The target is a transglycosylase SLT domain-containing protein.

Target sequence: MKKLFTLLLAVCAFNATASNQCHVKFNGQELSEKQWHNVRAVFVNGWFNDLSWSLAAIAIVESSAGEQMINHRTKDYGLMQNNIKTATTRLKRWEKAGRDFGPYDLNNPEDVKTILLTDRTVSVQLAIEELEYWKKIRGHHNWREVYASYNGGFYKGKRWEPRAEKYASKIINTMRKLKACKPQLMRGLY

Starting minibinder: MDEIIELLEKLVNAKSPEERRKAKKEFRKVFKKSDWKQQKIAIQLLAIFMQEYPELPDDEEPE

Computed backbone of the complex, before any changes:
């Protein structure tokens, strides 16, 4: 039994220091504890891909960190607003590779929607795969283009629609705000 | 599972930013080779580590 494993089971007795609360506003409002919980979960999931800040910002911009998870018009669902068509294709490939989706039938759109709405980890892992795809297409250093592509896909002619350029700016600005809130992001109330 | 715990210990016990970055890179390789069940456990353990060791940073920004 390793000492660190024993420490992992220890109760955090004291969160000693200055306020971990951040008063930075996103869309005119401070995030709730439920929203911070979602942002933290997304951030942790992204760590292995160096996408923690990107994913946290995307969750805030796409779903208000879980407050708006349903868009029937665009057919985007979940914390990361995954498109149901793309999500279905990727989930089927994951299932063939051994991922267990339990009772859900991936040929049933209502089941895919339910997975996206209720399984935060699936929503985040789909977003990671999407960002990794655009990083390969646009180049690993071209973050603005990666974010624009996450929203706008492939462009034709001149450039992306102005909406995709605004989206990339929103992500970058949201990341800046999140970094200013790093103490609250890294620690929650116990 | 034992590999994941050992790599988390390397992260916590790293004496320099270079050691930590190297341990993170190794952890990432092991994580990507792990099955879905082990990946879920690794994420849960990492969340605990980040809460207990707030100085265990994500110093790398999207570039």
């Amino acid at each position: 039994m390793k000492k660190l494993f024993t420490l992992l089971l220890a109760v955090c007795a004291f969160n000693a220091t200055a306020s971990n609360q951040c008063h930075v506003k996103f869309n005119g409002q401070e995030l709730s504890e439920k929203q911070w919980h979602n942002v933290r979960a997304v951030f942790v999931n992204g760590w292995f891909n160096d996408l923690s800040w990107s994913l946290a910002a995307i969750a805030i911009v796409e779903s208000s960190a879980g407050e708006q998870m349903i868009n029937h018009r665009t057919k985007d669902y979940g914390l990361m607003q995954n498109n149901i068509k793309t999500a279905t294709t990727r989930l089927k490939r994951w299932e063939k590779a051994g991922r267990d989706f339990g009772p859900y039938d991936l040929n049933n759109p209502e089941d895919v929607k339910t997975i996206l709405l209720t399984d935060r980890t699936v929503s985040v892992q789909l977003a990671i795969e999407e960002l990794e795809y655009w990083k390969k297409i646009r180049g690993h250093h071209n973050w603005r283009e990666v974010y624009a592509s996450y929203n706008g896909g492939f462009y034709k002619g001149k450039r992306w629609e102005p909406r995709a350029e605004k989206y990339a700016s929103k992500i970058i600005n949201t990341m800046r705000k999140l970094k200013a809130c790093k103490p609250q992001l890294m620690r929650g109330l116990y | 599972m034992d590999e994941i715990i050992e790599l988390l210990e390397k992260l916590v016990n790293a004496k320099s930013p270079e050691e930590r970055r190297k341990a993170k890179k190794e952890f990432r390789k092991v994580f990507k080779k792990s099955d879905w069940k082990q990946q879920k456990i690794a994420i849960q353990l990492l969340a605990i580590f980040m809460q207990e060791y707030p100085e265990l940073p994500d110093d790398e920004e999207p570039e």

All structures and binding outcomes described here are computed predictions, not measurements.

## Step 1: Ile48 to Phe, Glu63 to Met

Neither Ile48, in the binder's third helix, nor Glu63, at the tip of its C-terminal tail, has a steady contact with the target. With both swaps, predicted affinity stays about the same. The new Phe rests against target Tyr190, while Met63 only grazes target Arg176 and Lys179. These contacts apparently add little, and the starting design stays.

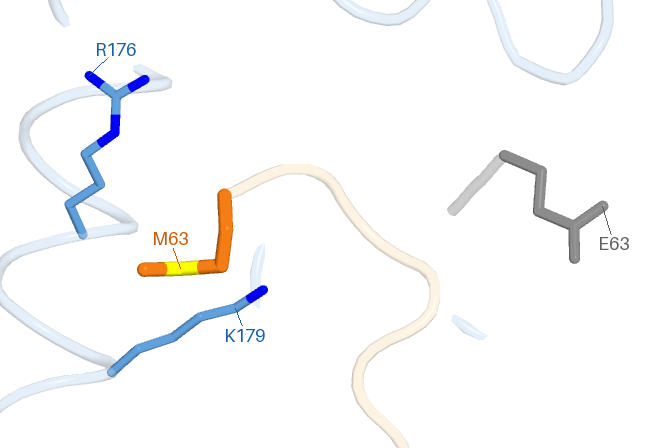
Glu63 to Met, with the old binder overlaid on the new pose, the old side chain in gray, the new one in orange, and target Arg176 and Lys179 in blue. Dashes in these pictures mark polar contacts in a single prediction; some don't hold up in repeat predictions, and the text doesn't count them.

## Step 2: Glu9 to Asn, Phe31 to Val

Binder Glu9, in helix 1, has no regular partner, while Phe31, in helix 2, lies against target Phe48. The modelled interaction is essentially unchanged, so neither swap is kept. Val31 still reaches target Phe48, and binder Met50 picks up target Val44. A smaller, branched hydrophobe seems tolerable at position 31, at least in this pairing.

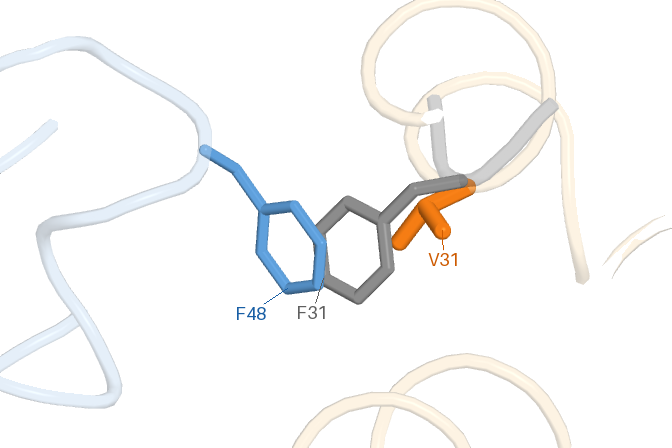
Phe31 to Val, beside target Phe48.

## Step 3: Glu52 to Val, Asp58 to Phe

Binder Glu52, in helix 3, makes no lasting contact, and Asp58 in the tail just brushes target Trp53. Replacing both acids leaves predicted affinity about level.

Val52 now meets target Leu7 and Val11, and Phe58 lies on target Lys182 and Met186. Binder Ile5 also reaches target Leu4, and binder Gln51 hydrogen-bonds to the backbone of target Gly188. The contacts don't explain the lack of benefit, and both swaps are dropped.

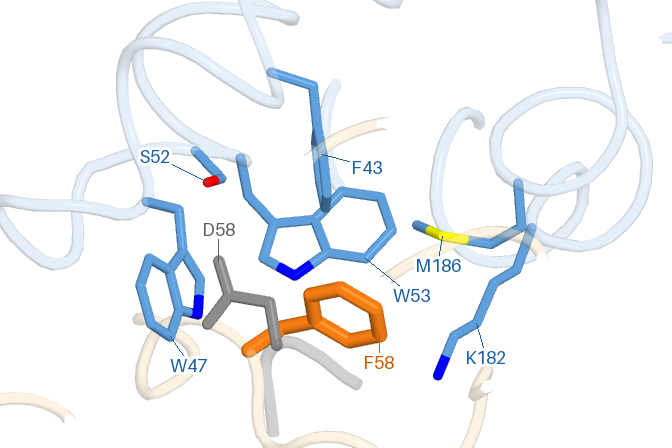
Asp58 to Phe, with target Phe43, Trp47, Trp53, Lys182 and Met186.

## Step 4: Glu63 to Asp

This swap shortens the binder's last side chain, which has no steady partner, while keeping its charge. It is predicted to neither stabilize nor destabilize the complex appreciably. Asp63 only skims target Lys179, probably too loosely to matter, and is not kept.

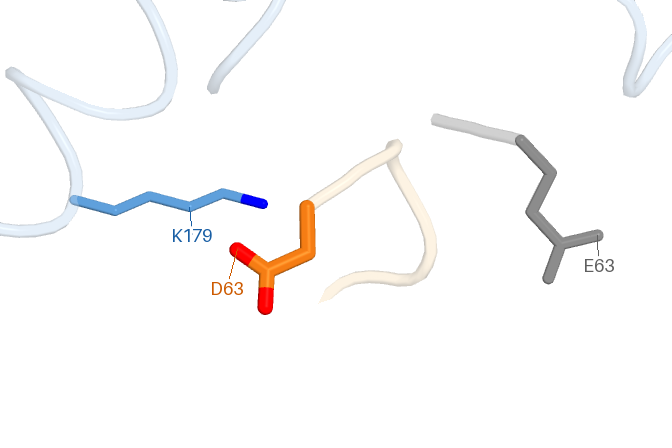
Glu63 to Asp near target Lys179, with the old binder overlaid on the new pose.

## Step 5: Phe27 to Leu, Trp36 to Tyr

In the binder, Phe27 of helix 2 sits against target Trp47 and Phe48, and Trp36 of helix 3 against target Arg99 and Gln125. Predicted affinity increases, making this the best design so far.

Leu27 keeps both aromatic partners, while Tyr36 stays on target Arg99 and gives up Gln125. Slightly smaller side chains may let the helices settle more comfortably, but the gain cannot be assigned to either swap alone.

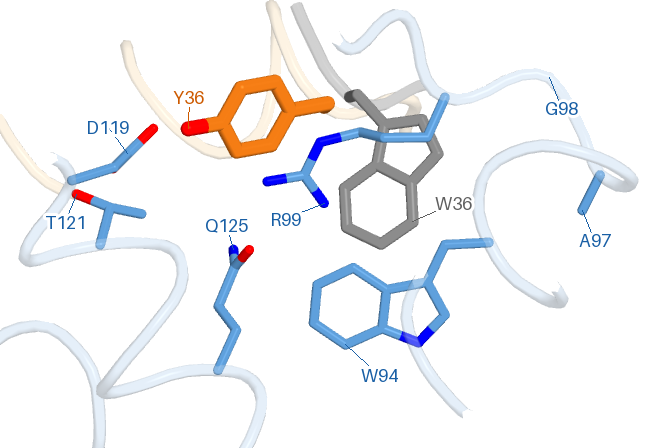
Trp36 to Tyr, with target residues including Arg99, Asp119, Thr121 and Gln125.

## Step 6: Glu60 to Met

Glu60 in the binder's tail presses against target Asp50, putting negative charges side by side. With Met there, the modelled interaction gets stronger, and the swap is carried forward.

The backbone of Met60 hydrogen-bonds to target Trp143. Elsewhere, binder Arg28 gains contact with target Asn49, and binder Tyr36 hydrogen-bonds to target Asp119. Relief of charge repulsion is the likely reason, so losing the acid may matter more than gaining Met in particular.

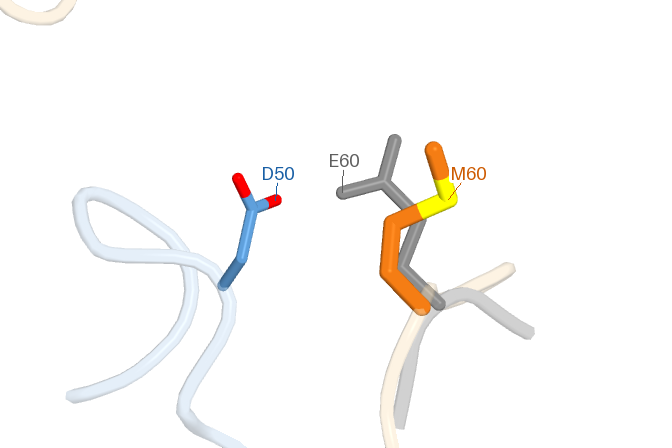
Glu60 to Met, next to target Asp50.

## Step 7: Lys24 to Gln

Binder Lys24, in helix 2, lies along target Trp47, hydrogen-bonds to its backbone and forms a salt bridge with target Asp50. The swap is predicted to destabilize the complex, so Lys stays.

Gln24 still touches target Trp47 but makes neither polar interaction. Other contacts rearrange, with gains in the tail and both gains and losses along helix 3. Lysine probably suits this spot because its hydrocarbon stem can cover the ring while its charged tip pairs with the acid.

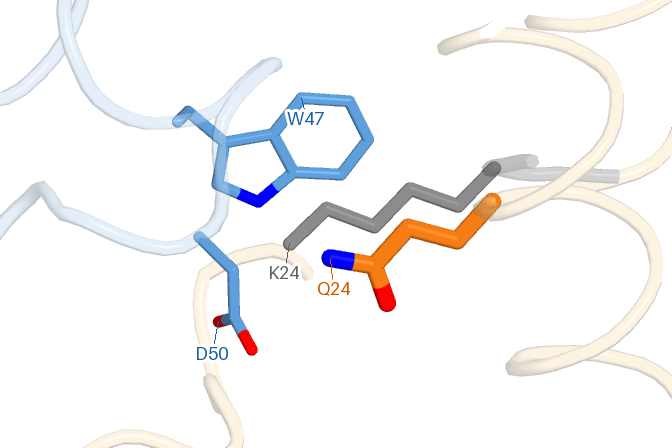
Lys24 to Gln, with target Trp47 and Asp50.

## Step 8: Asp59 to Gln

Asp59 in the binder's tail forms a salt bridge with target Lys179. Predicted affinity decreases with the neutral amide, and the swap is discarded. Gln59 finds no steady partner, and binder Arg28 loses target Asn49. The missing charge pair is the likely cost. Compare step 6: neighboring acids can have opposite value, depending on what each faces.

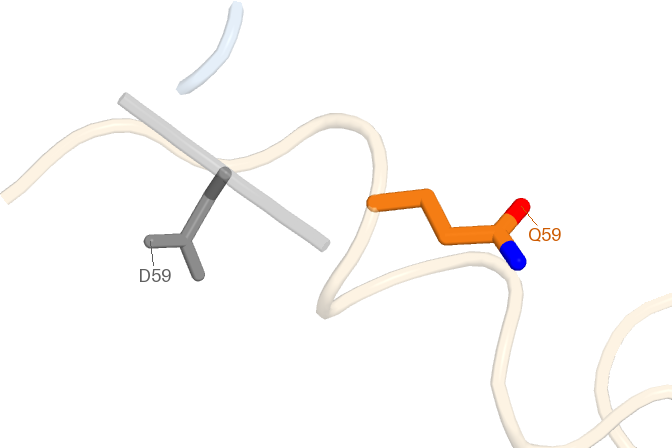
Asp59 to Gln, with the old binder overlaid on the new pose and no target residue near enough to draw.

## Step 9: Arg28 to Asn

In the best design so far, Arg28 of helix 2 leans on target Phe48 and Asn49. Asn is predicted to stabilize the complex and is kept.

Asn28 still touches target Phe48, and hydrogen-bonds to its backbone and to target Asp50. Binder Leu8 now reaches target Trp47, and binder Ala42 and Ile43 close on target Phe48, although helix 3 loses contacts with target Asp119, Thr121 and Gln125. The short amide seems to supply well-placed hydrogen bonds while allowing a closer fit around the aromatic pair.

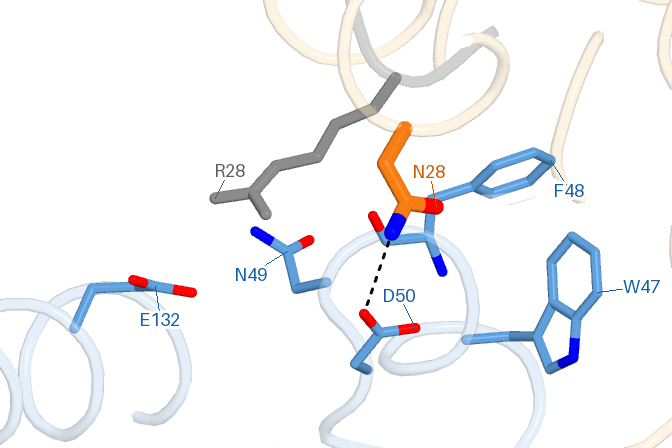
Arg28 to Asn, among target Trp47, Phe48, Asn49 and Asp50.

## Step 10: Phe31 to Met

The ring of binder Phe31, which rests on target Phe48, gives way to a flexible chain. The modelled interaction gets much weaker, and Phe is retained.

Met31 still touches target Phe48, but several gains from step 9 vanish: binder Leu8, Asn28 and Ala42 lose target Trp47, Asp50 and Phe48, respectively. New contacts from binder Tyr36 and Ala47 do not compensate. Since Val is tolerated in step 2, albeit in an earlier design, the trouble may be methionine's shape or flexibility more than the missing ring.

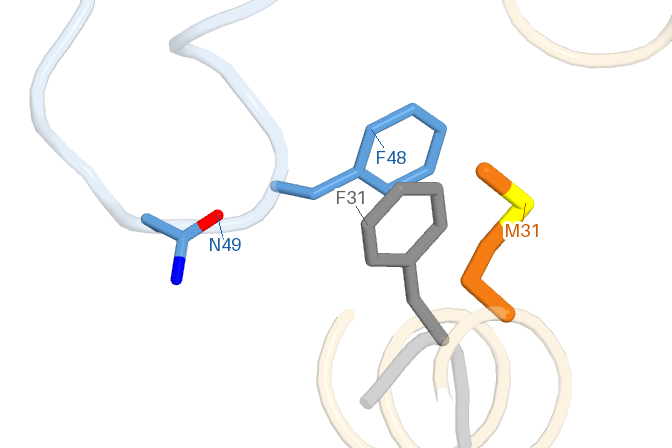
Phe31 to Met, beside target Phe48 and Asn49.

## Step 11: Met50 to Leu, Pro57 to Ala

Binder Met50, in helix 3, contacts target Phe43 and Trp47, while Pro57 in the tail contacts target Phe43 and Met186. Together the swaps increase predicted affinity, and both join the best design so far.

The old partners remain. Leu50 adds target Leu189, and the Ala57 backbone hydrogen-bonds to target Trp53. Binder Ala47 gains target Tyr190, and binder Gln51 and Pro54 form hydrogen bonds with target Leu189 and Lys182, respectively. Leucine may fill the hydrophobic patch better, and removing proline frees the backbone, but their effects are not separated here.

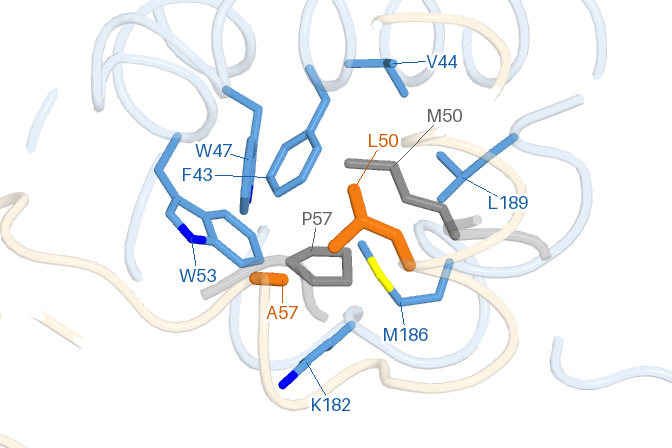
Met50 to Leu and Pro57 to Ala, with target Phe43, Trp47, Trp53, Met186 and Leu189.

## Step 12: Glu63 to Gln

The binder's terminal Glu63 now makes glancing contact with target Lys179. Neutralizing its side chain has no clear effect on predicted affinity, so Glu stays. Gln63 merely brushes target Arg176 and Lys179, and binder Asp59 is no longer close to target Asp50. As with Met and Asp, position 63 seems too loosely engaged to matter.

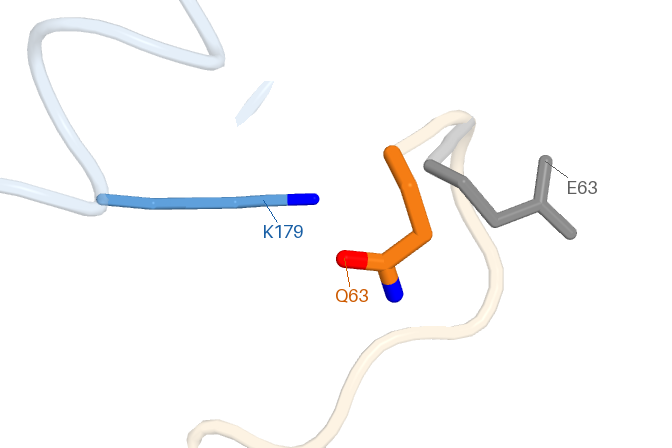
Glu63 to Gln, near target Lys179.

## Step 13: Lys40 to Met

Binder Lys40, in helix 3, has no consistent contact with the target. The modelled interaction is about as strong after the swap, which is not kept. Met40 does reach target Thr121, but a contact this far from the aromatic pair probably contributes little.

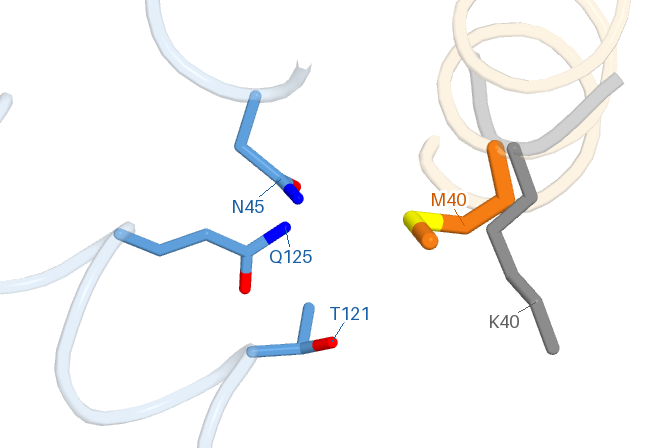
Lys40 to Met, with target Asn45, Thr121 and Gln125.

## Step 14: Phe31 to Met, Ile43 to Phe

Binder Phe31 sits on target Phe48, and binder Ile43, in helix 3, touches target Val44, Asn45 and Phe48. Predicted affinity decreases sharply, and neither swap is carried forward.

Both new side chains keep the same partners. However, binder Leu8 and Leu27 come off target Trp47, and binder Asn28 loses its hydrogen bond to target Asp50, despite new contacts from binder Lys24 and Gln51. Met31 alone causes a large drop in step 10, so it could account for this one, leaving the effect of Ile43 to Phe unknown.

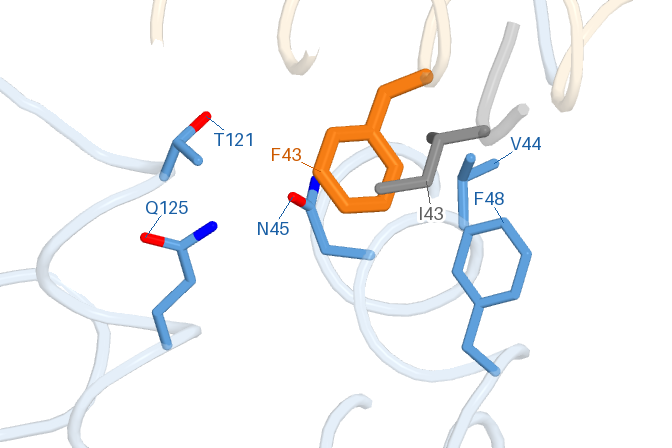
Ile43 to Phe, with target Val44, Asn45, Phe48, Thr121 and Gln125.

## Step 15: Gln51 to Gly

Binder Gln51, late in helix 3, hydrogen-bonds to the backbone of target Leu189 and lies against target Tyr190. Removing the side chain leaves predicted affinity roughly where it is, and Gln is retained.

Gly51 hardly reaches either residue. The tail also shifts: binder Asp59 moves away from target Asp50, binder Met60 settles against that acid, and binder Pro62 loses target Tyr147 and Met175. The Gln51 contacts may be dispensable, or these changes may offset one another.

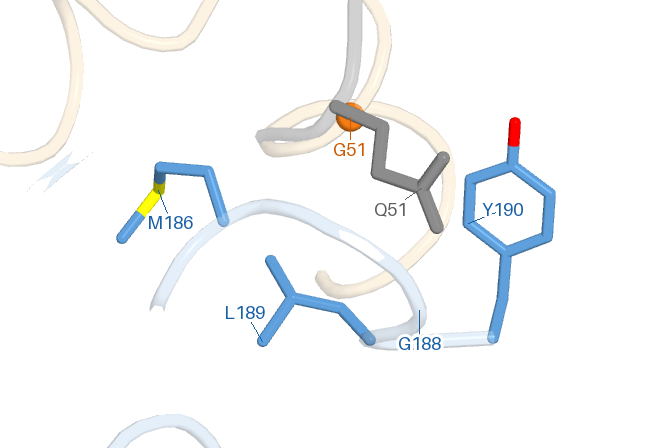
Gln51 to Gly, with target Met186, Gly188, Leu189 and Tyr190.

## What this target wants from a binder

The best design overall comes from step 11, and its predicted affinity is far higher than at the start. It carries Phe27 to Leu, Arg28 to Asn, Trp36 to Tyr, Met50 to Leu, Pro57 to Ala and Glu60 to Met.

Final sequence: MDEIIELLEKLVNAKSPEERRKAKKELNKVFKKSDYKQQKIAIQLLAIFLQEYPELADDMEPE

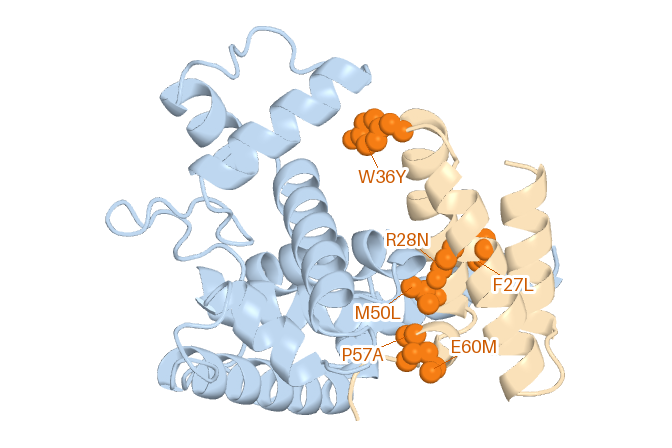
The final complex, with the target in pale blue, the binder in pale orange and the changed side chains as orange spheres.

The predictions favor a close hydrophobic fit around target Trp47 and Phe48, supplied by binder Leu8, Leu11, Leu27, Phe31, Ala42, Ile43 and Leu46. Binder Ala47 and Leu50 extend that surface over target Phe43, Val44, Leu189 and Tyr190. Beside it, target Asp50 and the nearby backbone are served by a positive side chain at binder position 24 and a short hydrogen-bonding amide at 28.

In the binder's tail, the models favor a neutral residue at 60 and, alongside Leu50, Ala at 57. They also prefer Asp to Gln at 59, although its salt bridge is absent from the final model.

They argue against Met at binder position 31, losing the charge at 24, and an acid at 60 facing target Asp50. Swaps at binder position 63 and extra hydrophobic contacts from 40, 48, 52 and 58 bring no clear predicted gain.